The target is a transcription elongation factor from Thermoprotei.

Target sequence: MGRRSRKRYKRPIRKVRRLPKLFQCPACGLPTLTIDVSTHVDEEGYEHKSALIRCLNPKCGLRAEMDDIPTIFEAVDVYAKFLDGFTSGEVKVVYEKGEEESGESQ

Starting binder sequence: SLARMAARNFVDIYAGYEEYRGALDIIARGAAEIDDKGMSKDEIEAKEREVLDMADEAMRDAGISEDDARNFKQQIRVLFNIIANN

Predicted complex (target, then binder):
Amino acid sequence: MGRRSRKRYKRPIRKVRRLPKLFQCPACGLPTLTIDVSTHVDEEGYEHKSALIRCLNPKCGLRAEMDDIPTIFEAVDVYAKFLDGFTSGEVKVVYEKGEEESGESQ
Amino acid sequence: SLARMAARNFVDIYAGYEEYRGALDIIARGAAEIDDKGMSKDEIEAKEREVLDMADEAMRDAGISEDDARNFKQQIRVLFNIIANN
Repeated sequence: MGRRSRKRYKRPIRKVRRLPKLFQCPACGLPTLTIDVSTHVDEEGYEHKSALIRCLNPKCGLRAEMDDIPTIFEAVDVYAKFLDGFTSGEVKVVYEKGEEESGESQ
Repeated sequence: SLARMAARNFVDIYAGYEEYRGALDIIARGAAEIDDKGMSKDEIEAKEREVLDMADEAMRDAGISEDDARNFKQQIRVLFNIIANN
């Protein structure tokens, strides 16, 4: 009597994610700031929320990361906290501008 | 190069939104064409309208709601404003 391997036909559970709206970038002033919020669970079962903040404007390139975000916060709450930290200098920001035309010409 | 770079950043941000893949491909192709042909501002605006129409059809085919499609089209317009004016 041979062992049967069972094929599973369950469809993957899809997370239906609504696209976030863009926010006004505090550095360049355009409505180009994205906030991508992530939640993960550590080995002890505690939830941790973080955010990756990026400006779509390649001439600005603002990027920031925020950790230890209250799990009840949504993107708009993260944006408000980011603005406070940006103004105060408590959030570290970098500017990853797109520079494809280096000065190297031949 | 600006159009490709701006579109690449846009695509990277939305890469995890699988239902939008068709629209994102349309955007990337439009941006590449803008750069490759050195399009004028008027030509970029015409390309924007073409991309919006094609992306709208792709989003409807993917089952994206009218409200979500409207939001994404507004973001496409923001992207093309960056391309046309920067």

All structures and binding outcomes here are computed predictions, not measurements.

Binder S1 sits in the opening loop and grazes target E100. Does the S1R variant hold on to the target more tightly?

Prediction: Seemingly not; its grip loosens. R1 forms a salt bridge with target E101, and binder I82 gains contact with target T32. These gains do not explain the decline, and the starting binder remains the parent sequence.

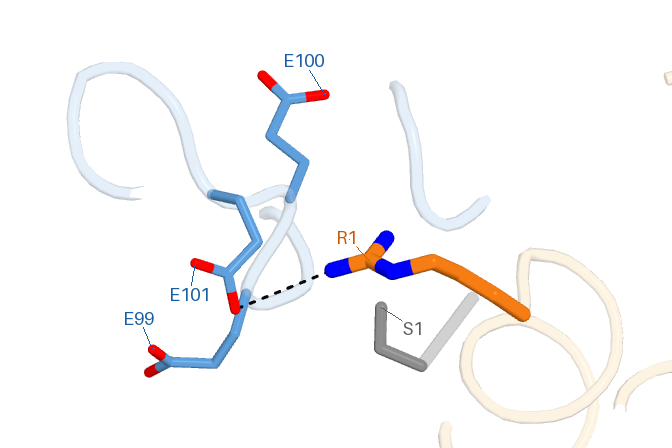
S1R near target E99, E100 and E101, with the old side chain gray, the new one orange and target residues blue. Each close-up shows one of several predicted models, with close polar atoms joined by dashes; some don't hold up in repeat predictions, and the text doesn't count them.

In helix 1, binder I13 rests against target T34, R54 and L56. Does the binder bind the target better with I13Y?

Prediction: Yes, far better. The pose shifts, and Y13 keeps target T34 and L56, leaves R54, reaches P20 and L22, and hydrogen bonds to D36. The ring's wider coverage probably outweighs the losses, which include binder Q75's bond to the target P20 backbone. I13Y joins the parent sequence.

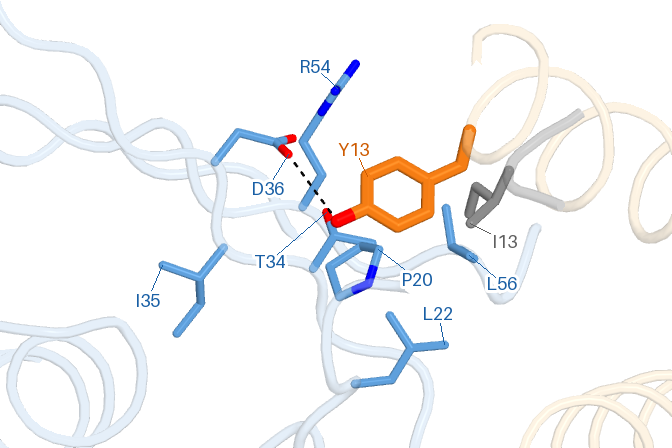
I13Y among target P20, L22, T34, I35, D36, R54 and L56.

One turn earlier, binder N9 touches target L56 and hydrogen bonds to its backbone. How would you describe the impact of N9Y on binding?

Prediction: Negative, most likely. Y9 lies against target L56 and P58 but loses the hydrogen bond, suggesting that a short amide suits this backbone better than a ring does. N9 stays.

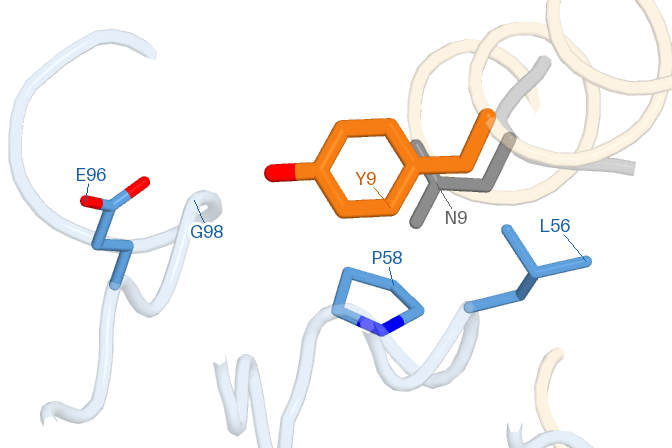
N9Y beside target L56, P58, E96 and G98.

Binder A6 in helix 1 contacts target P58, while E19 in helix 2 skims target R14 and K15, and D61 in helix 3 skims target R8. Does the variant with A6E, E19D and D61L hold on more tightly?

Prediction: Seemingly not; its grip loosens sharply. No reliable bound arrangement emerges. A charge forced against target P58 could be responsible, but this step cannot separate the substitutions. None is kept.

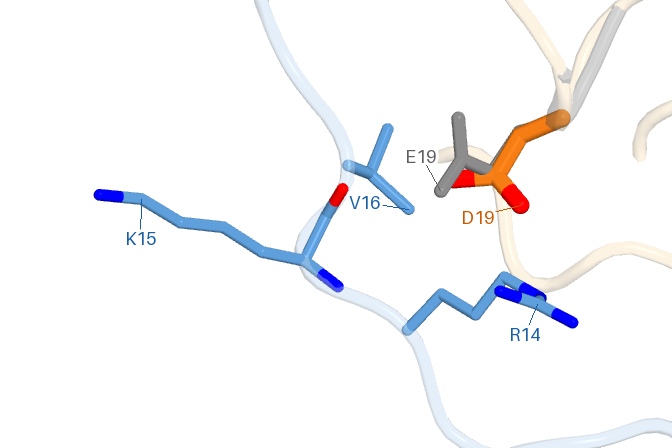
E19D near target R14, K15 and V16, with the variant laid onto the earlier pose.

In helix 4, binder Q75 leans on target L22. Does the binder bind better with Q75H?

Prediction: No, about the same. H75 also meets target L22 and apparently does the same job in this pose, although binder Y13 loses its packing against target D36. The parent sequence is unchanged.

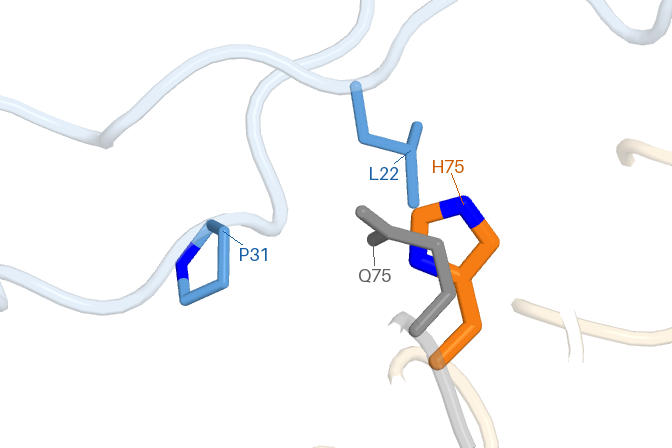
Q75H beside target L22 and P31.

Binder Y20, in helix 2, lies against target L19. What impact would you expect Y20F to have on binding?

Prediction: Negative, most likely. F20 still touches target L19, but binder Y13 loses its contacts with target D36, and binder D68 loses its salt bridge to target R18. The hydroxyl may support the interface indirectly, and Y20 stays.

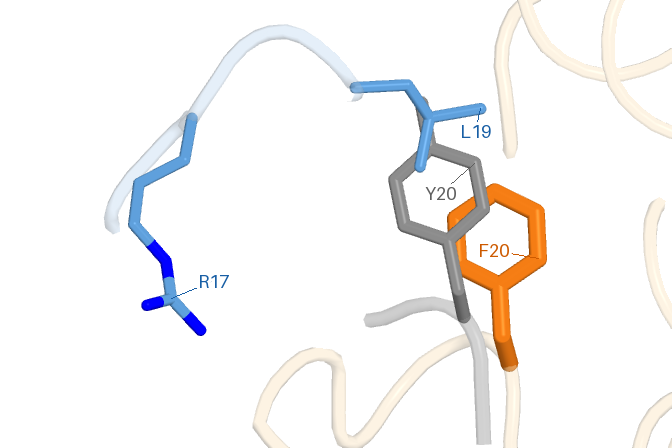
Y20F beside target R17 and L19.

At the start of helix 1, binder L2 contacts target K59. Does the L2F variant hold on more tightly?

Prediction: Seemingly yes. F2 covers both P58 and K59 of the target, and binder E19 gains a hydrogen bond to the target R17 backbone. Aromatic rings often fit well against proline, which may explain the benefit. L2F is carried forward.

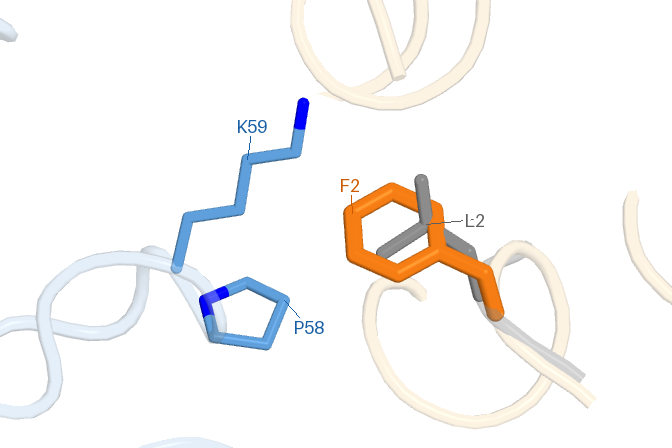
L2F beside target P58 and K59, with the old binder laid onto the new pose.

Binder M5 in helix 1 meets target P58 and G98, Y13 spans target P20, L22, T34, D36 and L56, and V78 in helix 4 touches target P31. Does the binder bind better with M5L, Y13V and V78I?

Prediction: No, worse. In a shifted pose, L5 adds target E99 and I78 moves to target L22, while V13 keeps only target T34 and L56. Valine may be too small here, though its effect is not isolated. The parent sequence stands.

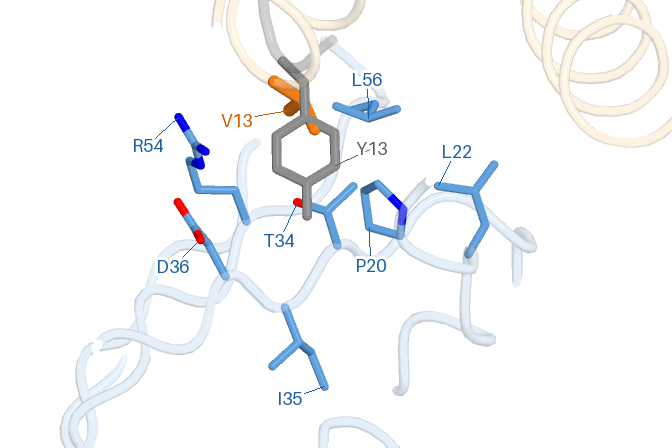
Y13V among target P20, L22, T34, I35, D36, R54 and L56.

Binder Y13 covers that same patch, while in helix 4 Q75 touches target L22 and I82 touches target L30 and N57. How would you describe the joint impact of Y13I, Q75H and I82L?

Prediction: Positive, most likely. The pose shifts. I13 contacts target T34, R54 and L56, with its backbone hydrogen bonded to R54. H75 bonds to the target P20 backbone, and L82 meets target T32, L56 and N57. Binder Y17 also gains hydrogen bonds.

Since tyrosine earlier outperformed isoleucine and Q75H alone changed little, the benefit may depend on how these residues fit together. All three substitutions enter the parent sequence.

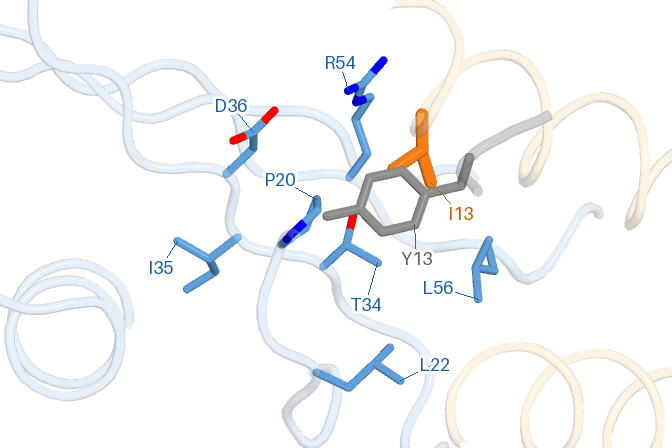
Y13I among target P20, L22, T34, I35, D36, R54 and L56.

Binder A6 touches target P58, and V78 now touches target L22. The binder's loop residue Y17 lies along target R17 through P20, hydrogen bonding to target R17, D36 and the R18 backbone. Does the variant with A6W, Y17D and V78W hold on more tightly?

Prediction: Seemingly not; its grip loosens greatly. The pose shifts and both tryptophans spread onto target L56, but D17 only brushes target K15 and R17. Losing the ring, adding bulk or both could be responsible. All three are dropped.

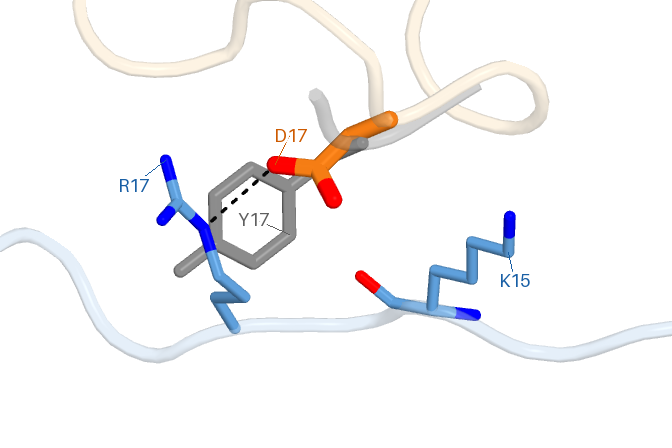
Y17D near target K15 and R17, with the old binder laid onto the new pose.

Binder N9 bonds to the target L56 backbone, Y14 in helix 1 covers target L19 and P20, and Y17 lines the same target loop. Does the binder bind better with N9F, Y14M and Y17F?

Prediction: No, worse. F9 reaches further, to residues including target P58 and G98, but forfeits its hydrogen bond. M14 loses target P20, and F17 keeps only its packing. The echo of N9Y suggests that position 9 contributes, without proving it. None is retained.

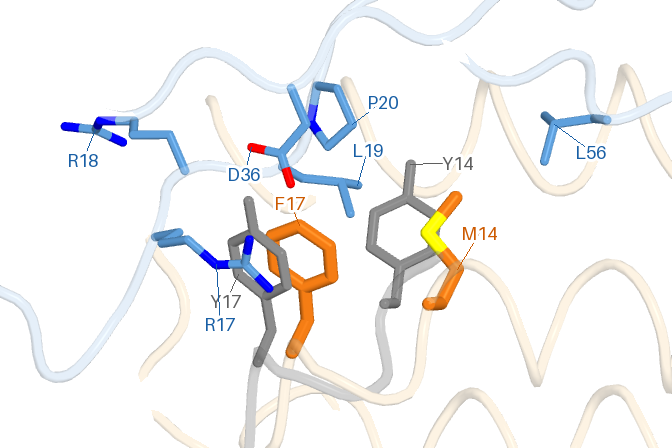
Y17F and Y14M among target R17, R18, L19, P20, D36 and L56.

Binder N71, in helix 4, only just reaches target L19. How would you describe the impact of N71I on binding?

Prediction: Negligible, most likely. I71 settles against target L19, perhaps adding little because binder aromatics already surround that leucine. N71 stays.

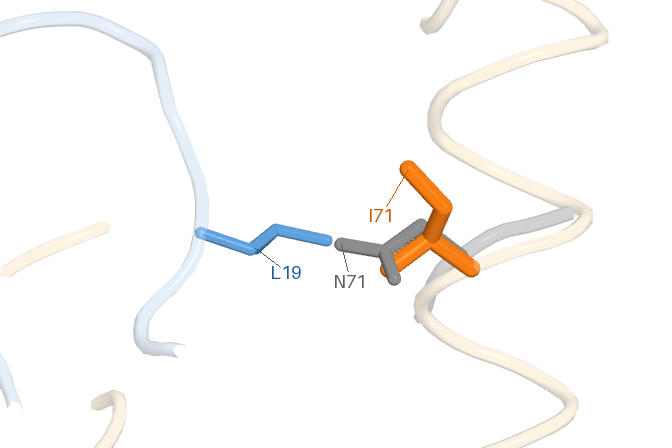
N71I beside target L19.

Binder Y17 offers both packing and hydrogen bonds to the target loop, and also bonds to target D36. Does a variant with Y17F alone hold on more tightly?

Prediction: Seemingly not; its grip stays similar. F17 still lines target R17 through P20 without those bonds, so the ring probably matters more than the hydroxyl. This also points toward N9F or Y14M in the earlier combined step. The parent sequence keeps Y17.

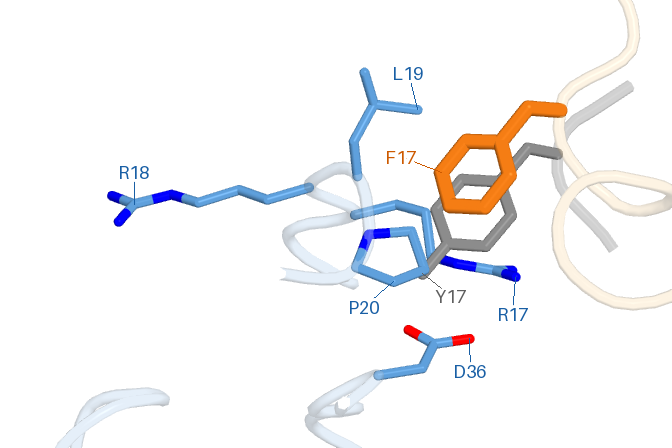
Y17F among target R17, R18, L19, P20 and D36.

Binder K73, in helix 4, makes no lasting contact with the target. Does the binder bind better with K73L?

Prediction: No, far worse. L73 makes no lasting contact either. Elsewhere, some contacts form while binder I13 loses target R54 and binder Y17 loses its bond to target R17. These changes do not readily explain so large a drop. K73 stays.

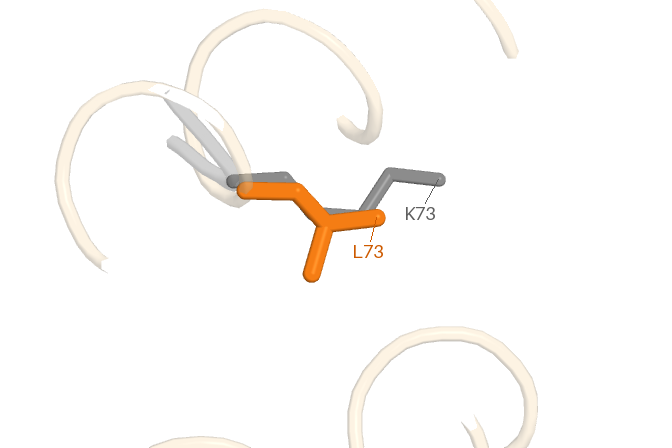
K73L, with no target residue close enough to be drawn.

Binder I13 sits against T34, R54 and L56 of the target. How would you judge the impact of I13Q?

Prediction: Strongly negative, most likely. Q13 keeps target R54 and L56 and hydrogen bonds to target T34 and the C55 backbone, but no longer packs against T34. The new bonds may not repay the cost of taking an amide out of water. I13 is kept.

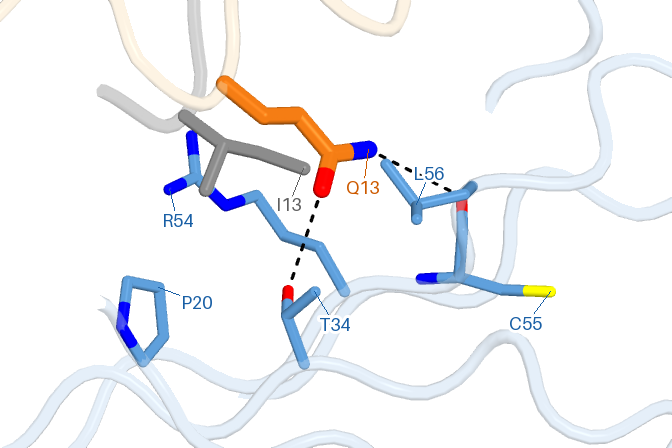
I13Q among target P20, T34, R54, C55 and L56.

In the loop after helix 1, binder G16 lightly brushes target R17. Does the G16A variant hold on more tightly?

Prediction: Seemingly not; its grip stays similar. A16 grazes target K15, while binder Y17 loses contact with target R17. This edge of the interface appears to tolerate a methyl group without benefiting from it, and G16 stays.

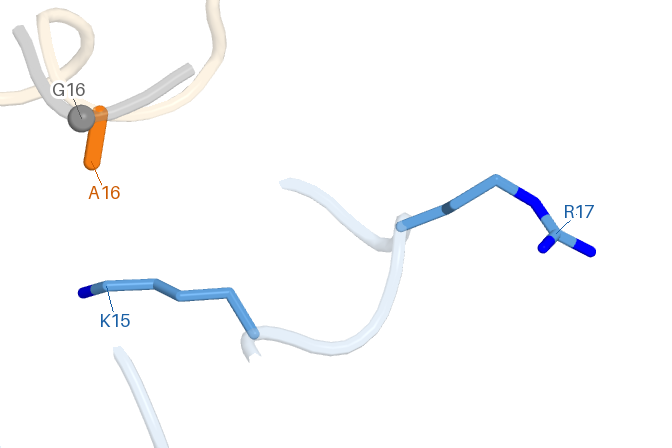
G16A near target K15 and R17.

Binder H75 rests on target L22 and hydrogen bonds to the target P20 backbone. Does the binder bind better with H75M?

Prediction: No, worse. M75 touches target L19 and L22 but cannot donate that hydrogen bond. Binder Y14 bonds to target P20 instead, and binder I13 loses target R54. Histidine's polar contact may help to set this pose, and H75 remains.

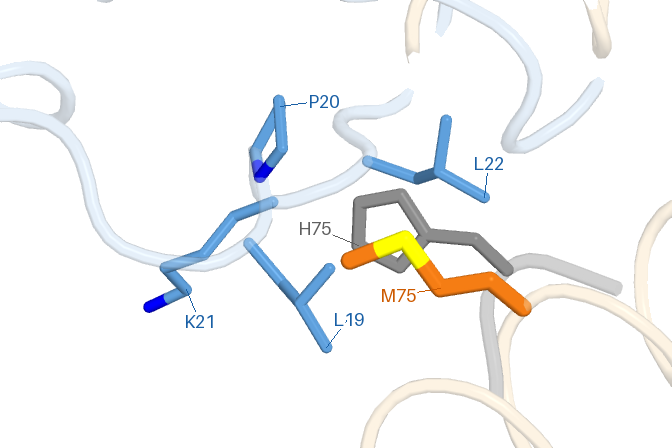
H75M among target L19, P20, K21 and L22.

Binder M5 lies on target P58, G98 and E99, G30 in helix 2 has no persistent target contact, and H75 engages target P20 and L22. How would you describe the impact of M5R, G30A and H75F together?

Prediction: Negative, most likely. R5 keeps only target P58, and A30 stays off the interface. F75 contacts target P20, K21, L22 and T34 without the hydrogen bond. That missing bond and the reduced packing at position 5 are plausible causes, though neither is isolated. The parent sequence stands.

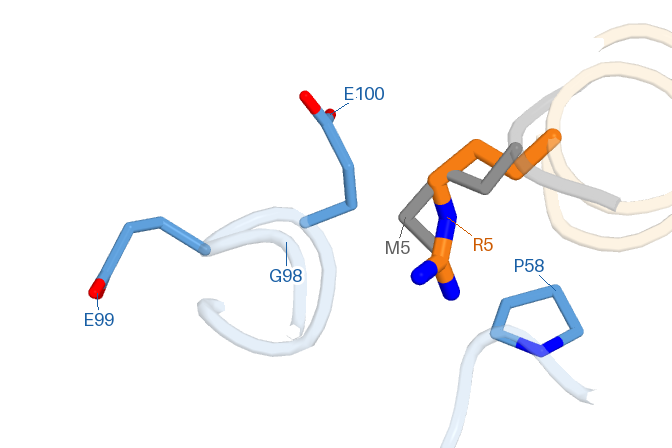
M5R near target P58, G98, E99 and E100.

The best design overall carries L2F, Q75H and I82L, and is predicted to bind far better than the starting binder.

Final sequence: SFARMAARNFVDIYAGYEEYRGALDIIARGAAEIDDKGMSKDEIEAKEREVLDMADEAMRDAGISEDDARNFKQHIRVLFNLIANN

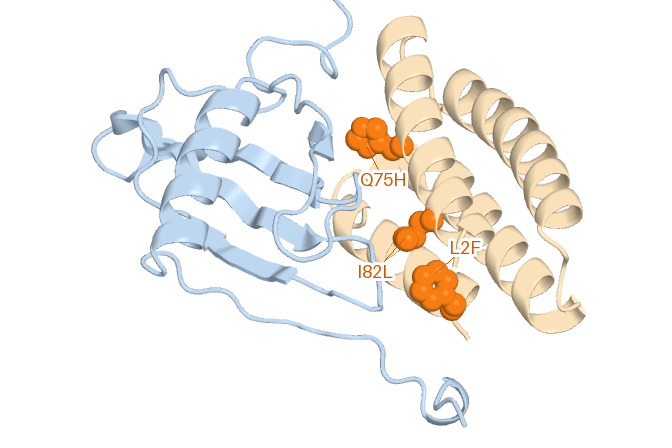
The final complex, with the target pale blue, the binder pale orange and the side chains changed by L2F, Q75H and I82L as orange spheres.

The predictions favor a binder that covers two largely nonpolar target patches. Around target T34, L56 and P58, they favor an aromatic ring at binder position 2, a short hydrogen-bonding amide at 9 and a substantial hydrophobic side chain at 13, either tyrosine or isoleucine depending on its partners. Binder M5, A6 and L82 complete this surface, although those positions vary only in combined steps.

Along target R17 through L22, the predictions favor tyrosine at binder position 20, probably rings at 14 and 17, and a hydrogen-bond donor such as histidine at 75, facing the target P20 backbone.

They disfavor arginine at binder position 1, glutamine at 13, leucine in place of K73, and trading the hydrogen bonds at 9 or 75 for extra nonpolar contact.